The binder covered a patch of 2,3-bisphosphoglycerate-dependent phosphoglycerate mutase from Rhodobacterales that was made mostly of loops and mixed charged, polar and hydrophobic side chains.

Target: MKRLILMRHAKSDWSGASLNDHDRSLNARGRSSAHALGDWLRQEGLIPDEVLCSSATRTRETLTLLALPEGIETSFARKLYLASMDEILVQLQRAQGDTVLVLGHNPGIGMCADAIVTAPPDHPQFMAYPTGATLVADFEIDDWSAVGWHRGKSAHFVVPREL

Starting minibinder, 67 residues: QTAFLKKYKLEPFKHPNNIYTMEVYDKDGKLVAILKLEGGKITPTIYREISEDDLDDAANELAAFAR

Predicted complex (target, then binder):
Amino acid sequence: MKRLILMRHAKSDWSGASLNDHDRSLNARGRSSAHALGDWLRQEGLIPDEVLCSSATRTRETLTLLALPEGIETSFARKLYLASMDEILVQLQRAQGDTVLVLGHNPGIGMCADAIVTAPPDHPQFMAYPTGATLVADFEIDDWSAVGWHRGKSAHFVVPREL
Amino acid sequence: QTAFLKKYKLEPFKHPNNIYTMEVYDKDGKLVAILKLEGGKITPTIYREISEDDLDDAANELAAFAR
Repeated sequence: MKRLILMRHAKSDWSGASLNDHDRSLNARGRSSAHALGDWLRQEGLIPDEVLCSSATRTRETLTLLALPEGIETSFARKLYLASMDEILVQLQRAQGDTVLVLGHNPGIGMCADAIVTAPPDHPQFMAYPTGATLVADFEIDDWSAVGWHRGKSAHFVVPREL
Repeated sequence: QTAFLKKYKLEPFKHPNNIYTMEVYDKDGKLVAILKLEGGKITPTIYREISEDDLDDAANELAAFAR
């Protein structure tokens, strides 16, 4: 049994001067949302033992503000920055943990969420996959190398507004 | 097709000197925003209301087009 937590970064800043898109940071509301997502993960017992995070500033800041326990195996990968749904799956197939958090970007992360589950969660915002949207899906597999499309059982789907 | 692409029509353009733009139109054909990618920086110009989430989606589409 393997568990995926598939999270889009929290709301980002459009008012500041950034040198490039990769380095664009969260806004104040996004920081609040990331804190709330972290509290939700702790409350539900959804603490990952591995994190695959895009190298972008907004995904890194989201991860920091989740305030997860120290010592979780964490990678920051440029290949996850604006990755397609297929590239996200490839990176997930290399994971070694039992509960893996993937932090990424639309459209790839929302498309990945829709394609990887056997049935979409009954939530009006699932298809939009707004900033901070988080899917939790379970897989009856022994190794992530066996993960594939349409095999995940949706366990949770939340957006920050509900927290 | 994503929920974002059901709401908006996107018109990407490649310009000289590695400049890329994306015109964002609503379903009525009205211009909502133009995003410009230059030197890795995306700068939006907003003409009609667009949520921050939709603006982030538009920026990501522009960045993908520019690859």

All structures and binding outcomes were predictions, untested by experiment. Below, swaps and positions belong to the binder, and residues written like W14 belong to the target unless marked otherwise. Each candidate was built on and compared with the incumbent, the best design so far.

The first candidate swapped K to M at position 41, in strand 4, where lysine grazed S18, L19, N20 and D21. Computed binding went up, and the swap was kept. Methionine rested against S18, perhaps fitting this loop more closely.

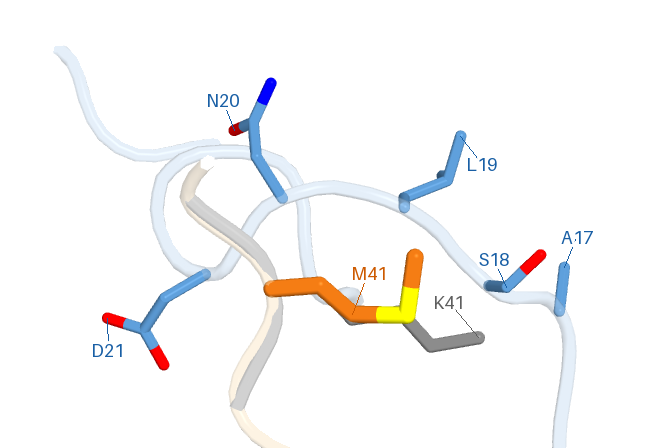
K to M at position 41 beside target A17 to D21, with the old side chain gray, the new orange and the target blue. Only one of the repeated predictions is pictured each time, with dashes for its possible hydrogen bonds; the discussion ignores those that don't recur across predictions.

Next came D to E at position 53 and N to Q at position 60, in helix 2. The aspartate had salt-bridged K11, touched P130 and hydrogen-bonded T131; the asparagine had touched L82 and hydrogen-bonded the N106 backbone. The candidate came out far behind in the prediction. It had no reliable placement, possibly because longer side chains overshot their partners.

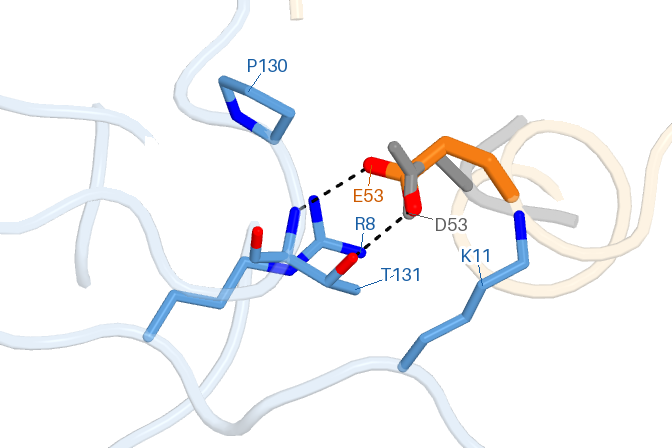
D to E at position 53, near target R8, K11, P130 and T131.

N to D at position 60 altered the same L82 and N106 contact alone. Computed binding fell sharply. No dependable pose emerged; aspartate lacks the amide's hydrogen-bond donor, which the N106 backbone may have needed.

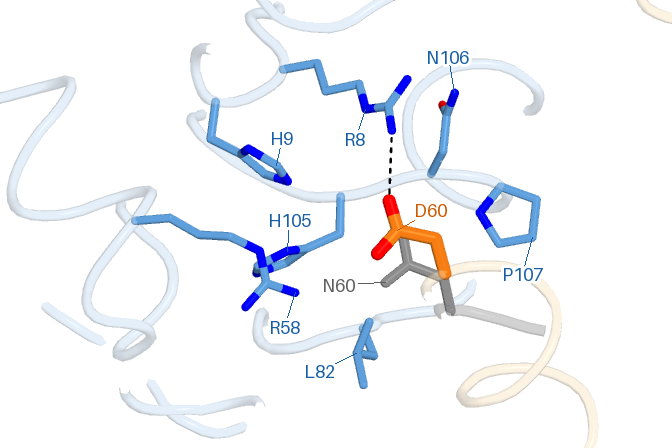
N to D at position 60, near target L82, H105 and N106.

One candidate combined D to Y at position 53, L to F at position 55 and D to T at position 57. The old residues had respectively paired with K11, leaned on W14, and engaged R8 and N106. The set was predicted to diminish binding greatly. Its placement was uncertain, plausibly from removing acids that faced basic residues.

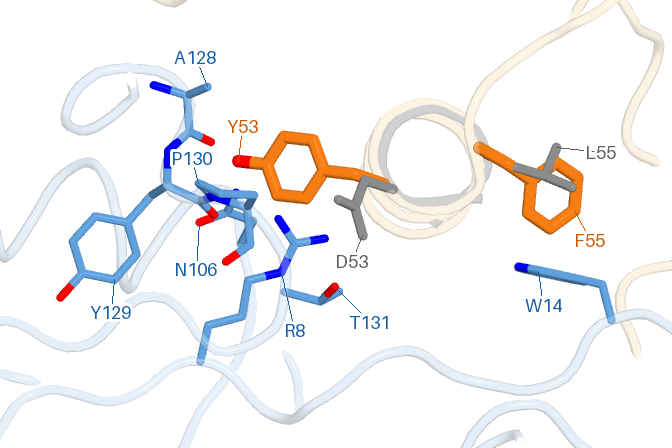
D to Y at position 53 and L to F at position 55, overlaid on the incumbent's pose near target W14 and T131.

E to D at position 52, L to I at position 55 and D to E at position 56 followed together. Position 52 had contacted K11 and N27, position 55 W14, and position 56 R8, R24 and S12. This candidate came out ahead in the prediction and became the incumbent. Positions 52 and 55 kept K11 and W14, while glutamate 56 salt-bridged R24 and R58 and hydrogen-bonded H9, S12 and W14. Its longer reach may have helped, though no swap was isolated.

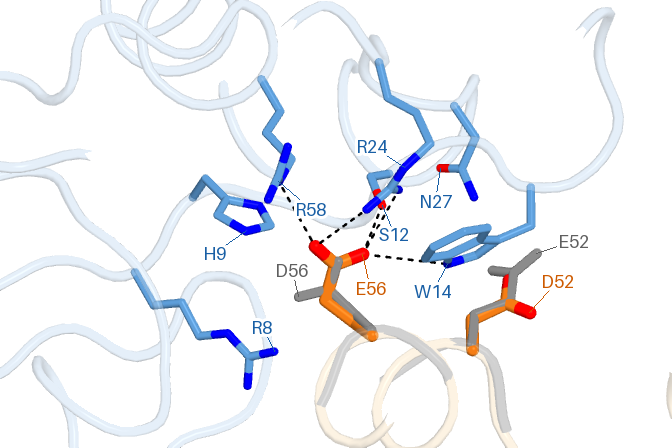
D to E at position 56 and E to D at position 52, near target R24, N27 and R58.

M to K at position 41 replaced a methionine lying against S18 and L19. The reversal was predicted to boost binding and was carried forward. Lysine only skimmed the loop, and binder E56 lost its hydrogen bonds to H9 and W14. The contacts did not explain why the preference had flipped.

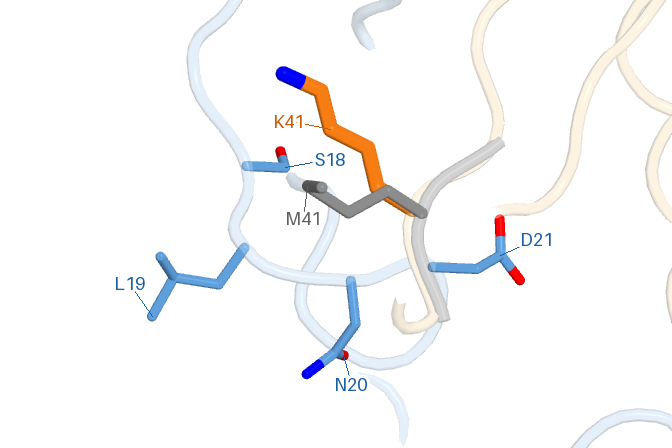
M to K at position 41, beside target S18 to D21.

I to D at position 55 changed a side chain resting on W14. Computed binding went down. Aspartate salt-bridged K11 and hydrogen-bonded W14, but among other shifts binder E56 lost R58. The new polar contacts perhaps failed to repay the loss of hydrophobic cover on the indole.

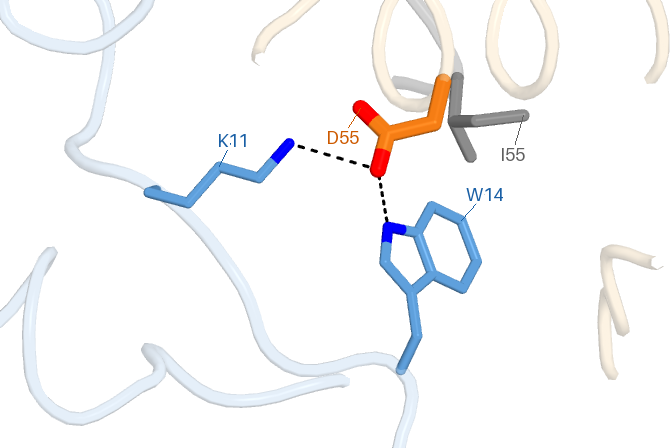
I to D at position 55, with target K11 and W14.

T to Y at position 2 replaced a loop residue touching M111. The prediction was essentially level, and the incumbent stayed. Tyrosine found no lasting partner, suggesting that the M111 contact mattered little.

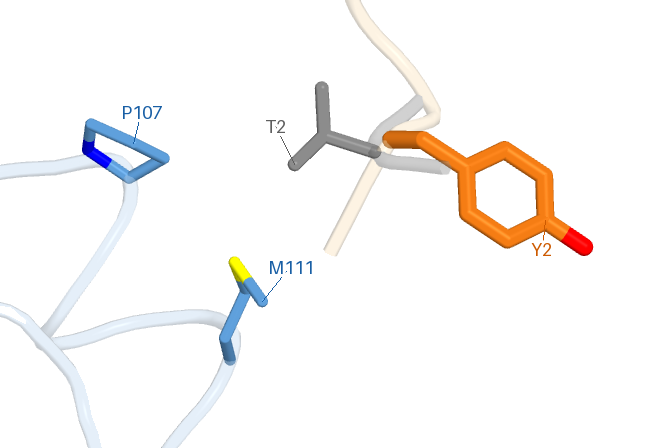
T to Y at position 2, near target P107 and M111.

I to L at position 55, on W14, was paired with A to I at position 64, a helix 2 site without a consistent partner. Computed binding rose, and both swaps entered the incumbent. Leucine stayed on W14 and isoleucine reached P107. Added hydrophobic contact was a plausible cause, although either swap could have contributed.

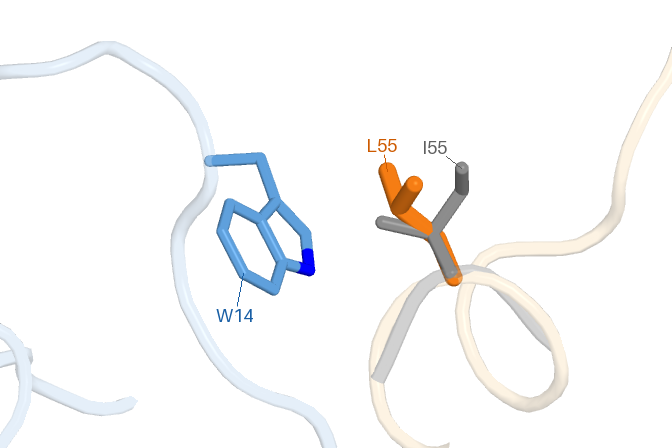
I to L at position 55, against target W14.

A to Y at position 59 and A to M at position 63 enlarged residues that touched W14 and grazed L82, respectively. Predicted binding held about steady, and neither was kept. Tyrosine met W14 and R24, and methionine met D21 and L82, but binder I42 and P44 lost their packing, possibly cancelling the gains.

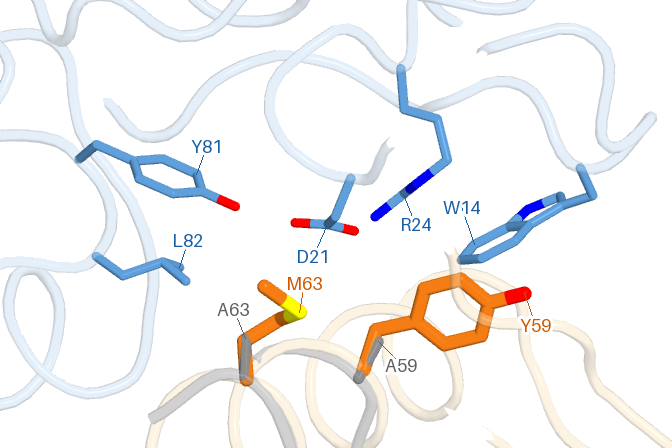
A to Y at position 59 and A to M at position 63, near target W14, D21, R24 and L82.

E to R at position 56 replaced the partner of H9, S12, R24 and R58. The prediction put it far behind. No trustworthy pose remained, probably because arginine brought positive charge among the target's arginines.

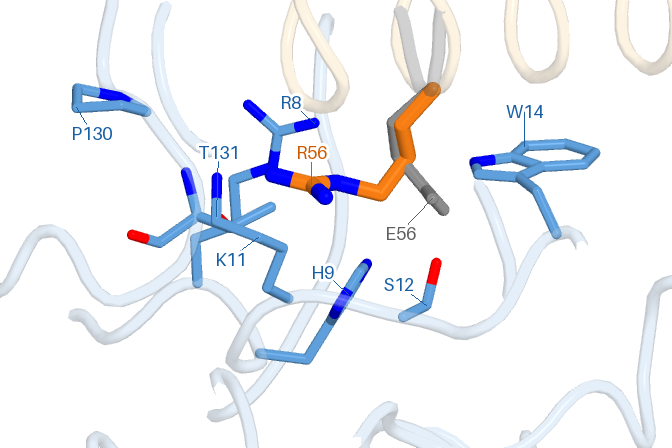
E to R at position 56, overlaid on the incumbent's pose near target R8, H9 and S12.

G to K at position 40 changed a loop residue whose backbone hydrogen-bonded that of D21. Computed binding hardly moved, so glycine stayed. The bond survived, as it needed no particular side chain; lysine touched N20, perhaps offsetting binder K41's loss of its contact with G16.

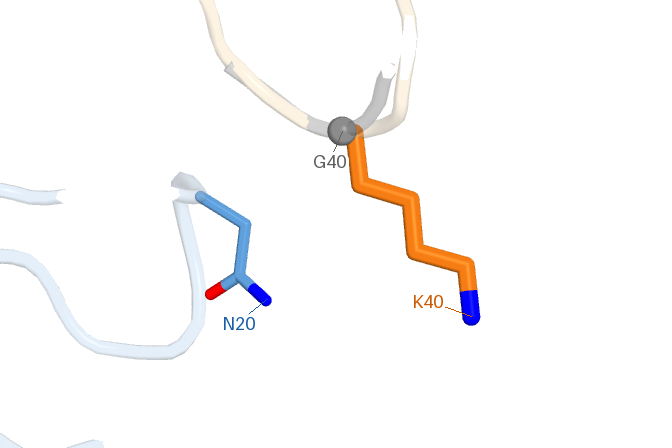
G to K at position 40, beside target N20.

N to K at position 60 revisited the contact with L82 and the N106 backbone. It was predicted to diminish binding severely. The binder could not be placed reliably; a long cation presumably suited neither the backbone bond nor the nearby arginines.

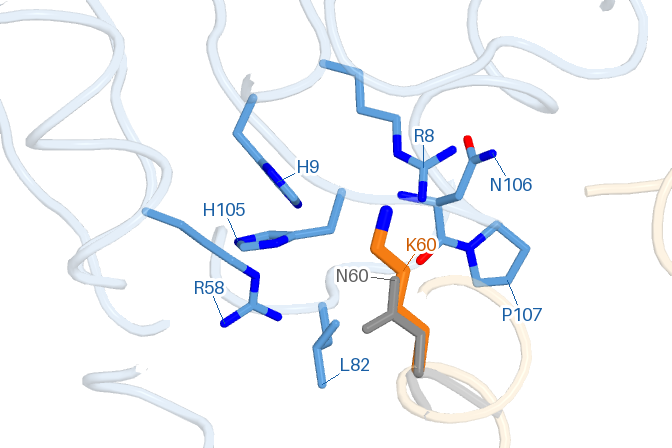
N to K at position 60, overlaid on the incumbent's pose near target R8, R58, L82 and N106.

Another candidate carried A to L at position 3, L to W at position 55 and I to F at position 64. The helix 1 alanine had touched M127 and A128, the leucine W14, and the isoleucine P107. Computed binding dropped steeply. With no credible pose, crowding was a reasonable guess, but no single swap could be blamed.

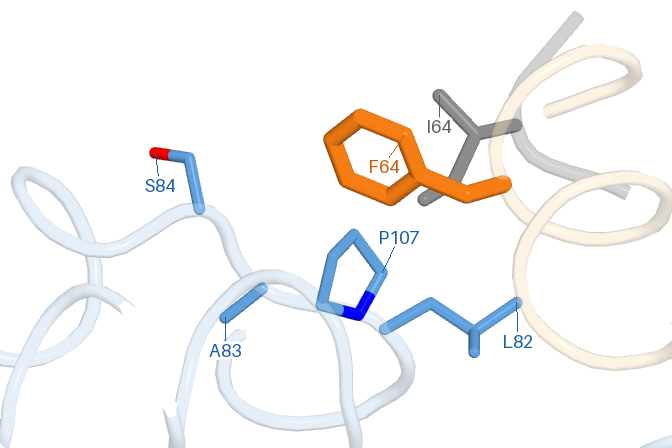
I to F at position 64, near target L82 and P107.

E to Q at position 56 put an amide in place of the acid bridging R24 and R58. This candidate trailed far behind in the prediction. Glutamine hydrogen-bonded S12 and D21 and touched W14, but the salt bridges were gone. Given its similar size, charge was likely the difference.

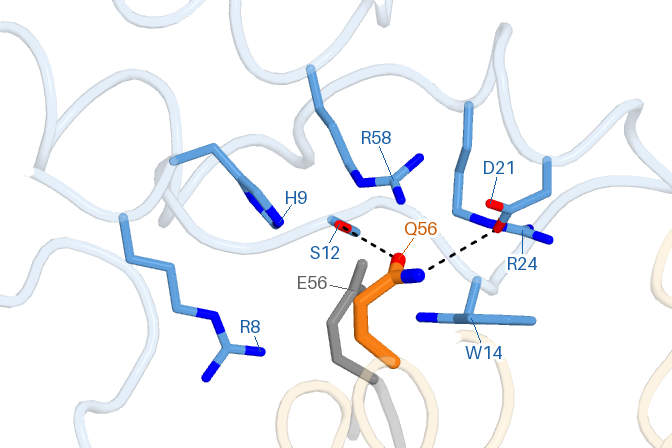
E to Q at position 56, among target S12, D21, R24 and R58.

L to V at position 55, on W14, accompanied D to L at position 57, where aspartate salt-bridged R8 and hydrogen-bonded N106. Computed binding went far down. Valine retained W14, while leucine lay against N106 and P107, and some contacts at positions 2, 3 and 41 disappeared. Losing the R8 pairing probably contributed.

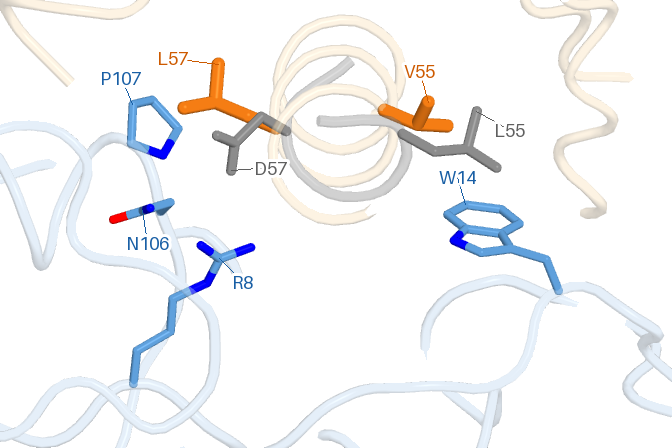
D to L at position 57 and L to V at position 55, near target R8, W14, N106 and P107.

D to W at position 57 changed that partner of R8 and N106 alone. A large fall in predicted binding followed. Tryptophan also settled against N106 and P107, suggesting that packing could not replace the aspartate's polar bonds.

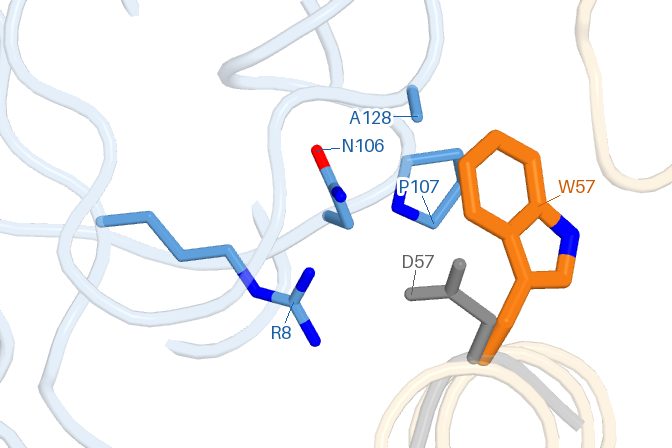
D to W at position 57, near target R8, N106 and P107.

D to N at position 53, L to Y at position 55 and D to N at position 57 altered the partners of K11, W14 and R8, respectively. The candidate landed far behind in the prediction. Its pose was unresolved; neutralizing the acids was a likely cause, though tyrosine's bulk could also have mattered.

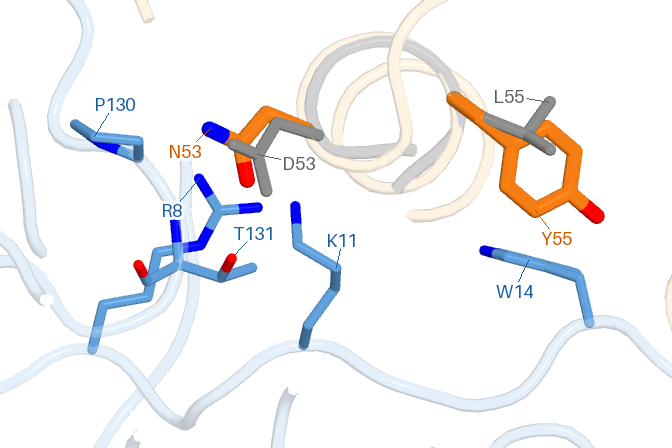
D to N at position 53 and L to Y at position 55, overlaid on the incumbent's pose near target K11, W14 and T131.

The best design overall was the ninth candidate, far ahead of the start in the prediction. Its net swaps were E to D at position 52, D to E at position 56 and A to I at position 64.

Final sequence: QTAFLKKYKLEPFKHPNNIYTMEVYDKDGKLVAILKLEGGKITPTIYREISDDDLEDAANELAIFAR

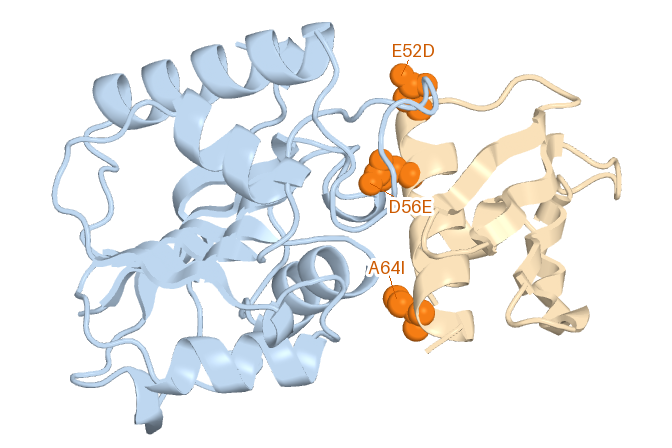
The final complex, with the target pale blue, the binder pale orange and side chains differing from the start as orange spheres.

The predictions favored a binder whose helix 2 presented acids to the target's basic residues: glutamate at position 56 for R24 and R58, aspartate at position 57 for R8, and probably aspartate at position 53 for K11, though that site was never varied alone. At position 60 they preferred asparagine against the N106 backbone. Around this polar center they favored medium aliphatic side chains, with leucine or isoleucine at position 55 on W14 and, tentatively, isoleucine at position 64 on P107. Positions 2, 40, 59 and 63 tolerated larger residues without predicted gain, and position 41 showed no consistent preference. The predictions argued against neutralizing the central acids, reversing the charge at position 56, placing a charge at position 60 or an acid at position 55, and combinations that put an aromatic at position 55.